# Mutating a nanobody against a Marinicauda S4 domain protein

The target is the RNA-binding S4 domain-containing protein from Marinicauda.

Target sequence: MPQALGIQPGHRRREGVSEAGLDKPSSQRCDLWLFRARFFKSRAAATRFVDAGHVRVDRFGQIQRIERASFAVRPADILIFVIGQTALRLRVEDLADRRGPAREAQALYERLDQTM

Starting nanobody, numbered sequentially: QVQLVETGGGLVQTGGSLRLSCKASGRTDGITFTGWFRQAPGKERDFVAKINLIRGRTTYADSVKGRFTISRDNASNMVYLLMNNLKPEDTAVYYCAAQARPPGSPYSYDGYTYWGQGTQVTVSS

A model of the two together, with the target as the first chain:
Amino acid sequence: MPQALGIQPGHRRREGVSEAGLDKPSSQRCDLWLFRARFFKSRAAATRFVDAGHVRVDRFGQIQRIERASFAVRPADILIFVIGQTALRLRVEDLADRRGPAREAQALYERLDQTM
Amino acid sequence: QVQLVETGGGLVQTGGSLRLSCKASGRTDGITFTGWFRQAPGKERDFVAKINLIRGRTTYADSVKGRFTISRDNASNMVYLLMNNLKPEDTAVYYCAAQARPPGSPYSYDGYTYWGQGTQVTVSS
Repeated sequence: MPQALGIQPGHRRREGVSEAGLDKPSSQRCDLWLFRARFFKSRAAATRFVDAGHVRVDRFGQIQRIERASFAVRPADILIFVIGQTALRLRVEDLADRRGPAREAQALYERLDQTM
Repeated sequence: QVQLVETGGGLVQTGGSLRLSCKASGRTDGITFTGWFRQAPGKERDFVAKINLIRGRTTYADSVKGRFTISRDNASNMVYLLMNNLKPEDTAVYYCAAQARPPGSPYSYDGYTYWGQGTQVTVSS
């Protein structure tokens, strides 16, 4: 008797699964990440900033402007933008599950030297 | 505001081991990353390893992966670099460096702002 196996092997969850085995996402909306990392006091302000095209990402050595606030950032992405008079070049260290206190937020990224 | 002091350098034979220590003092509550860098004579300063003091993630240069281990003791403000299977090309002055947030600023300093004076590591044949 034929056992036509309708099993759907291969899961996207193998990529991006956290070390702890929890349901940790492998990416996060850029506006949400910026809000949780405390670059903006509101989610709406972060959304407007990213939608206005103010953030560039360097991923695998390819620099592009982020066109939509829903763009998914990942660990190791380098985000490039200016807030006020402060130029920021940040490596994403981790994604956030909440907007925590300042020390927690500052550990979500590593601030890089402004390279030439 | 932050002082870093390295100890533990010295002369060791190829294949040997050495543990470097970095003691942080002063306003240490703002430190988010501590790293080790090295500089051989006539060369630029190279990254060796870093540790995120809040989240615990470690990162290594490819040339030292599997041989070096960075670790921390946050209670004592210590960061360590255990160097195993040392090679002559590991000979350098080793520097501890820290990335921290200035008081009153929402953002870390640009790059690594605080540096120790360095400790010599010499690996002989």

All structures and binding outcomes here are computed predictions, untested by experiment.

## Candidate 1: T32I+D110P

T32I in CDR1 and D110P in CDR3 together improve predicted binding. Ile32 keeps the threonine's contact with target Gln106 and adds Ala107, a suitable nonpolar partner. Asp110 only grazes the target, whereas Pro110 rests against Gln106. The pose shifts, and binder Tyr109 takes over from Tyr107 against target Phe39 and Leu88. Neither mutation can be credited alone, and both enter the baseline.

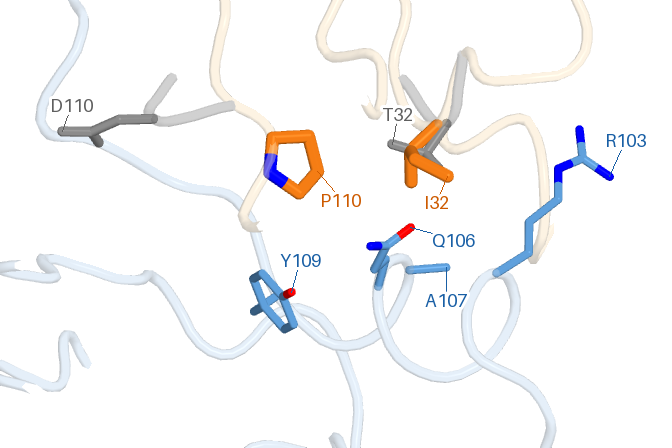
T32I+D110P near target Arg103, Gln106, Ala107 and Tyr109, with the old binder overlaid on the new pose, old side chains gray, new ones orange and target residues blue. Throughout, dashed lines are the polar contacts of just the one model drawn; the text goes by what most predictions agree on, which may be fewer bonds.

## Candidate 2: N52L

N52L in CDR2 is far inferior by the score. Asn52 hydrogen-bonds to the backbone of target Ala107, which leucine's similarly sized side chain cannot do. That loss may explain why no reliable pose emerges.

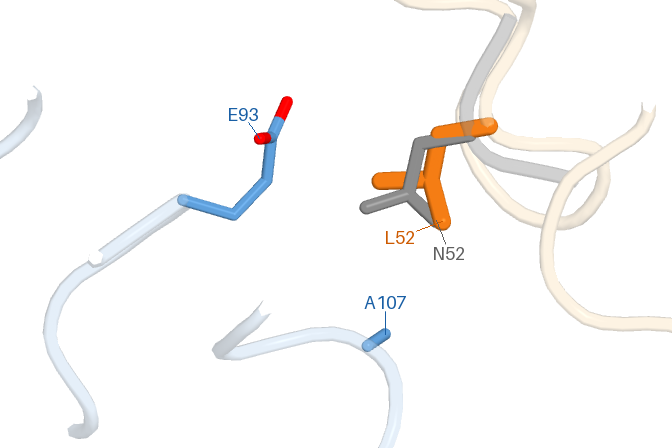
N52L beside target Glu93 and Ala107.

## Candidate 3: F33Y+Y109F

With F33Y in CDR1 and Y109F in CDR3, predicted binding is reduced. In the baseline, Phe33 lies against target Glu93, Tyr109 and Glu110, while the binder's own Tyr109 meets target Phe39, Thr86, Leu88 and Arg111. One ring gains a hydroxyl and the other loses one, but the pose is uncertain and their effects cannot be separated here.

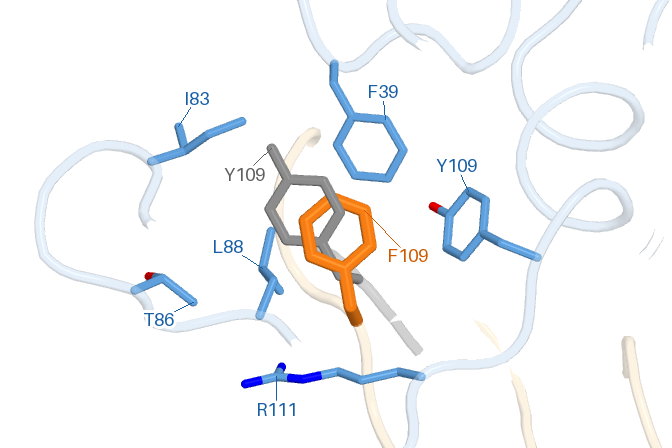
Y109F near target Phe39, Thr86, Leu88 and Arg111.

## Candidate 4: Y112G

Y112G in CDR3 leaves predicted binding essentially unchanged. Glycine gives up the tyrosine's packing and hydrogen bond with target Glu110. As the pose shifts, binder Tyr109 loses contacts, while Arg101 gains hydrogen bonds to the target backbone at Gln106 and Tyr109, perhaps compensating. The baseline keeps Tyr112.

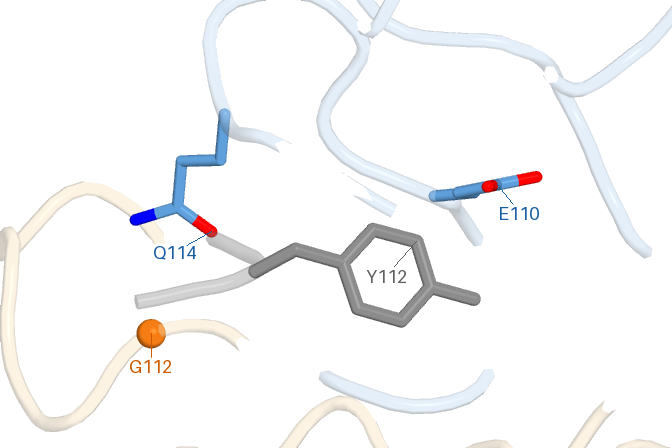
Y112G beside target Glu110 and Gln114.

## Candidate 5: F33Y

On its own, F33Y is inferior by the score, and the binder cannot be placed with confidence. The site formed by target Glu93, Tyr109 and Glu110 may lack room for an added hydroxyl. Phe33 stays.

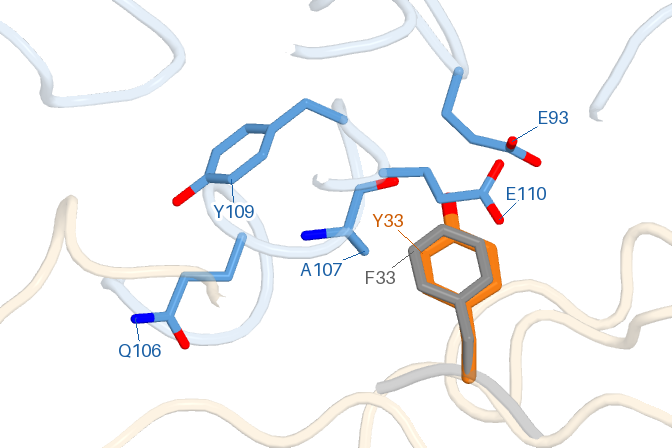
F33Y overlaid on the earlier pose, near target Glu93, Tyr109 and Glu110.

## Candidate 6: K50H+P110L

Predicted binding is sharply reduced by K50H in CDR2 together with P110L. Lys50 forms salt bridges with target Glu93 and Glu110, which a shorter, mostly neutral histidine would struggle to keep. Leucine also removes the rigid proline that meets target Gln106. No dependable pose results, and either mutation could be responsible.

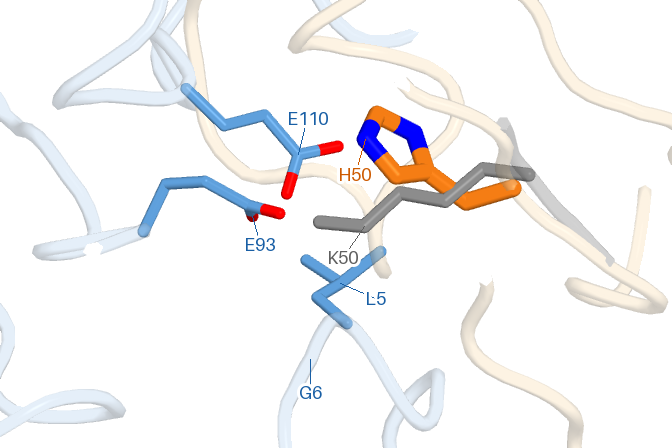
K50H overlaid on the earlier pose, near target Glu93 and Glu110.

## Candidate 7: Y109P

Y109P is superior by the score. The tyrosine's packing and its backbone hydrogen bond to target Arg111 disappear, and proline only brushes that residue. In the shifted pose, however, binder Tyr107 returns to target Phe39 and Leu88, and Pro106 regains a backbone hydrogen bond to target Gln106. Proline may favor a loop shape that positions its neighbors better. Y109P joins the baseline.

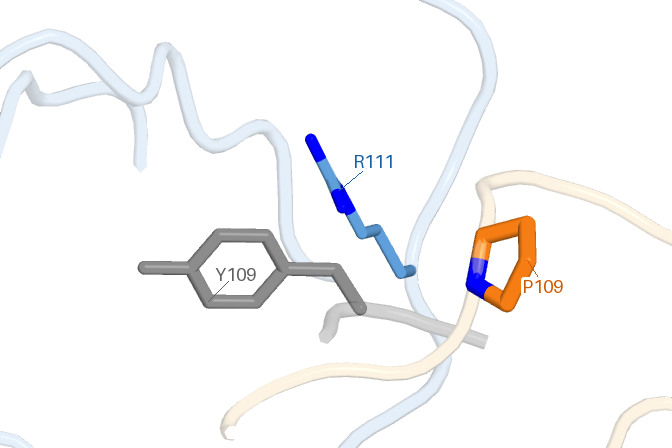
Y109P beside target Arg111, with the old binder overlaid on the new pose.

## Candidate 8: P110N

P110N greatly reduces predicted binding. In the current baseline, Pro110 sits against target Arg111 and Asp113; with asparagine, the pose is unresolved. The more flexible, polar residue probably sacrifices both packing and loop restraint.

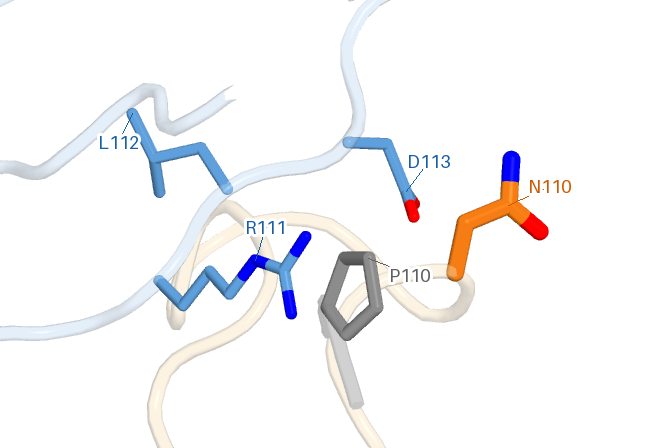
P110N overlaid on the earlier pose, near target Arg111, Leu112 and Asp113.

## Candidate 9: R55Y+R57N+P110E

Combining R55Y and R57N in CDR2 with P110E gives a candidate that is inferior by the score. Both arginines' salt bridges to target Asp94 vanish, as does Arg57's hydrogen bond to the backbone of target Glu93. In the altered pose, Tyr55 bonds to the backbone of target Glu104, but Asn57 makes only glancing contact and Glu110 on the binder finds no stable partner. The cost cannot be assigned to one mutation.

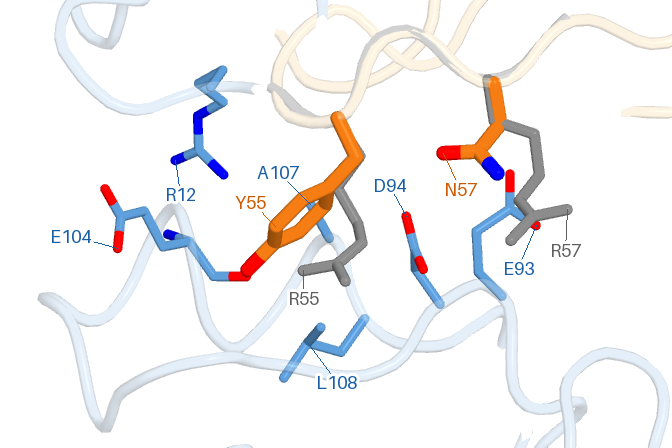
R55Y+R57N near target Glu93, Asp94 and Glu104, with the old binder overlaid on the new pose.

## Candidate 10: P102V

Predicted binding is improved by P102V in CDR3. Neither residue touches the target consistently, so direct contact does not explain the gain. Nearby, the backbones of binder Ser105 and Ser108 gain hydrogen bonds to target Gln106 and Tyr109, respectively, although Ile31 loses its bond to target Arg103. Removing this proline may let the loop settle differently. Val102 is carried forward.

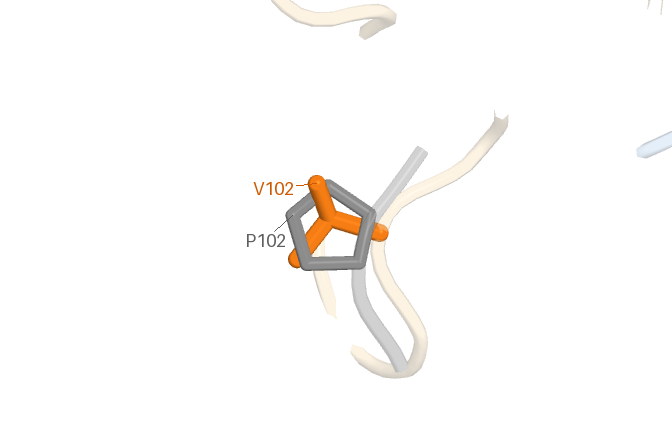
P102V, with no target residue close enough to draw.

## Candidate 11: R55Y

With R55Y alone, predicted binding is about the same. Tyrosine preserves packing against target Asp94, Ala107 and Leu108, but trades the Asp94 salt bridge and a hydrogen bond to the Leu95 backbone for one to the Glu104 backbone. The exchange appears roughly even, and the baseline keeps Arg55.

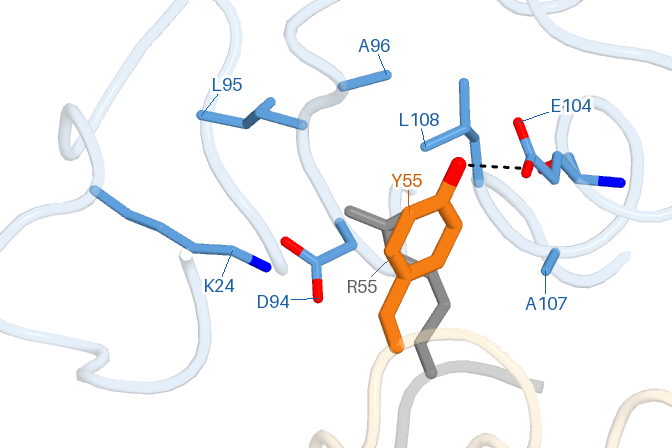
R55Y among target Asp94, Leu95, Glu104, Ala107 and Leu108.

## Candidate 12: R55Y+R101A+S108Y

R55Y with the CDR3 mutations R101A and S108Y is superior by the score. Tyr55 again bonds to the backbone of target Glu104. Ala101 loses the arginine's hydrogen bond to target Gln106 but fits against it and Arg103, removing a positive charge beside that target arginine. Tyr108 spreads across target Gln106, Tyr109, Glu110 and Arg111, a broader surface than serine covers, and hydrogen-bonds to the Tyr109 and Arg111 backbones.

Since R55Y alone is neutral, the gain probably involves one or both CDR3 mutations. All three enter the baseline.

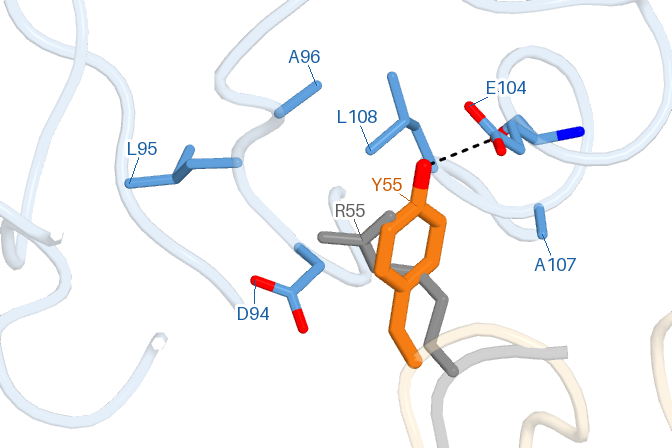
R55Y near target Asp94, Glu104, Ala107 and Leu108.

## Candidate 13: I54Y

I54Y in CDR2 strongly reduces predicted binding. Ile54 nestles against Arg103, Glu104 and Ala107 on a target helix. Tyrosine adds a hydrogen bond to Glu104, but the pose moves, and binder positions 32, 54 and 101 all lose their packing against Arg103. The ring seems too bulky for this spot.

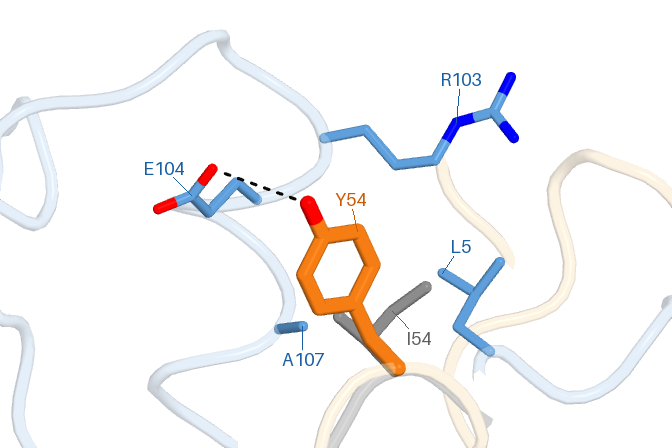
I54Y beside target Arg103, Glu104 and Ala107.

## Candidate 14: D29W+Y55F

D29W in CDR1 paired with Y55F is far inferior by the score. Trp29 retains the backbone hydrogen bond to target Arg103 and adds packing there. Phe55 keeps the tyrosine's packing but lacks the hydroxyl to bond with target Glu104. Binder Asn52 and Ser105 also lose hydrogen bonds. These polar losses may matter, though neither mutation is tested alone.

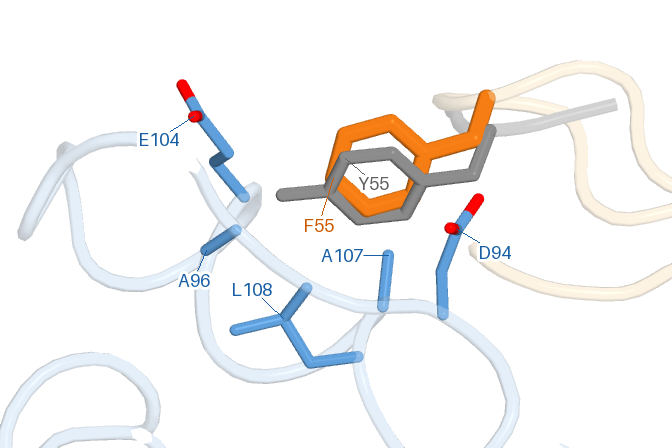
Y55F near target Asp94, Glu104, Ala107 and Leu108.

## Candidate 15: N52F+Y108E

With N52F+Y108E, predicted binding is greatly reduced, and no trustworthy pose emerges. Phenylalanine cannot reproduce Asn52's hydrogen bonds to target Glu93 and Ala107. Glutamate replaces Tyr108's broad ring with a negative charge near target Glu110. Either change could account for the decline.

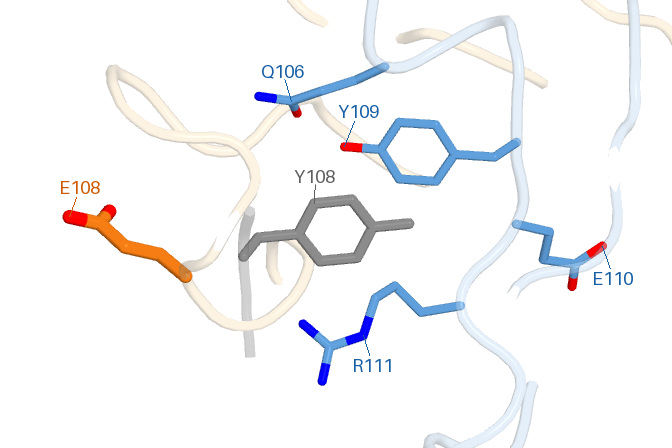
Y108E near target Gln106, Tyr109, Glu110 and Arg111.

## Candidate 16: F33I

By the score, F33I is far inferior. Phe33's packing against target Glu93, Tyr109 and Glu110 is lost, and isoleucine makes no lasting contact. The pose shifts, costing binder Asn52 and Ser105 hydrogen bonds. A shorter, branched side chain apparently cannot substitute for the flat ring.

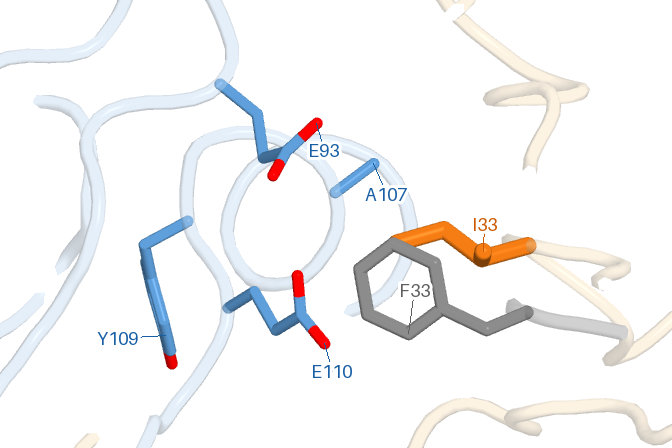
F33I near target Glu93, Ala107, Tyr109 and Glu110.

## T32I+R55Y+R101A+P102V+S108Y+Y109P+D110P

Candidate 12 is the best design overall, with a confidently modelled interface and predicted binding greatly improved over the start.

Its sequence: QVQLVETGGGLVQTGGSLRLSCKASGRTDGIIFTGWFRQAPGKERDFVAKINLIYGRTTYADSVKGRFTISRDNASNMVYLLMNNLKPEDTAVYYCAAQAAVPGSPYYPPGYTYWGQGTQVTVSS

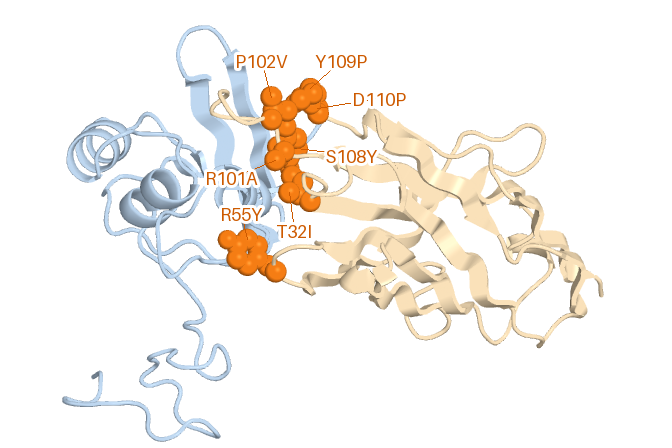
The final complex, with the target pale blue, the binder pale orange and side chains that differ from the start as orange spheres.

## What this target wants from a binder

Around target Glu93, Tyr109 and Glu110, the predictions favor a plain aromatic ring at binder position 33, a positive lysine at 50 and a small hydrogen-bonding asparagine at 52, with Arg57 reaching the Glu93 backbone. Along the target helix from Arg103 to Leu108, they favor nonpolar Ile32, Ile54 and Ala101, plus tyrosine or arginine at 55, either of which can both pack and hydrogen-bond.

In CDR3, the preferred design places Tyr107 against target Phe39, Thr86 and Leu88, and Tyr108 along the target strand from Tyr109 to Arg111. Binder Val102, Pro109 and Pro110 probably help by shaping this loop.

The predictions argue against tyrosine or isoleucine at binder position 33, leucine at 52, tyrosine at 54 and asparagine at 110. Removing the charge at 50 or 57, the hydroxyl of Tyr55 or the ring of Tyr108 also looks risky, although that evidence comes only from combined mutations.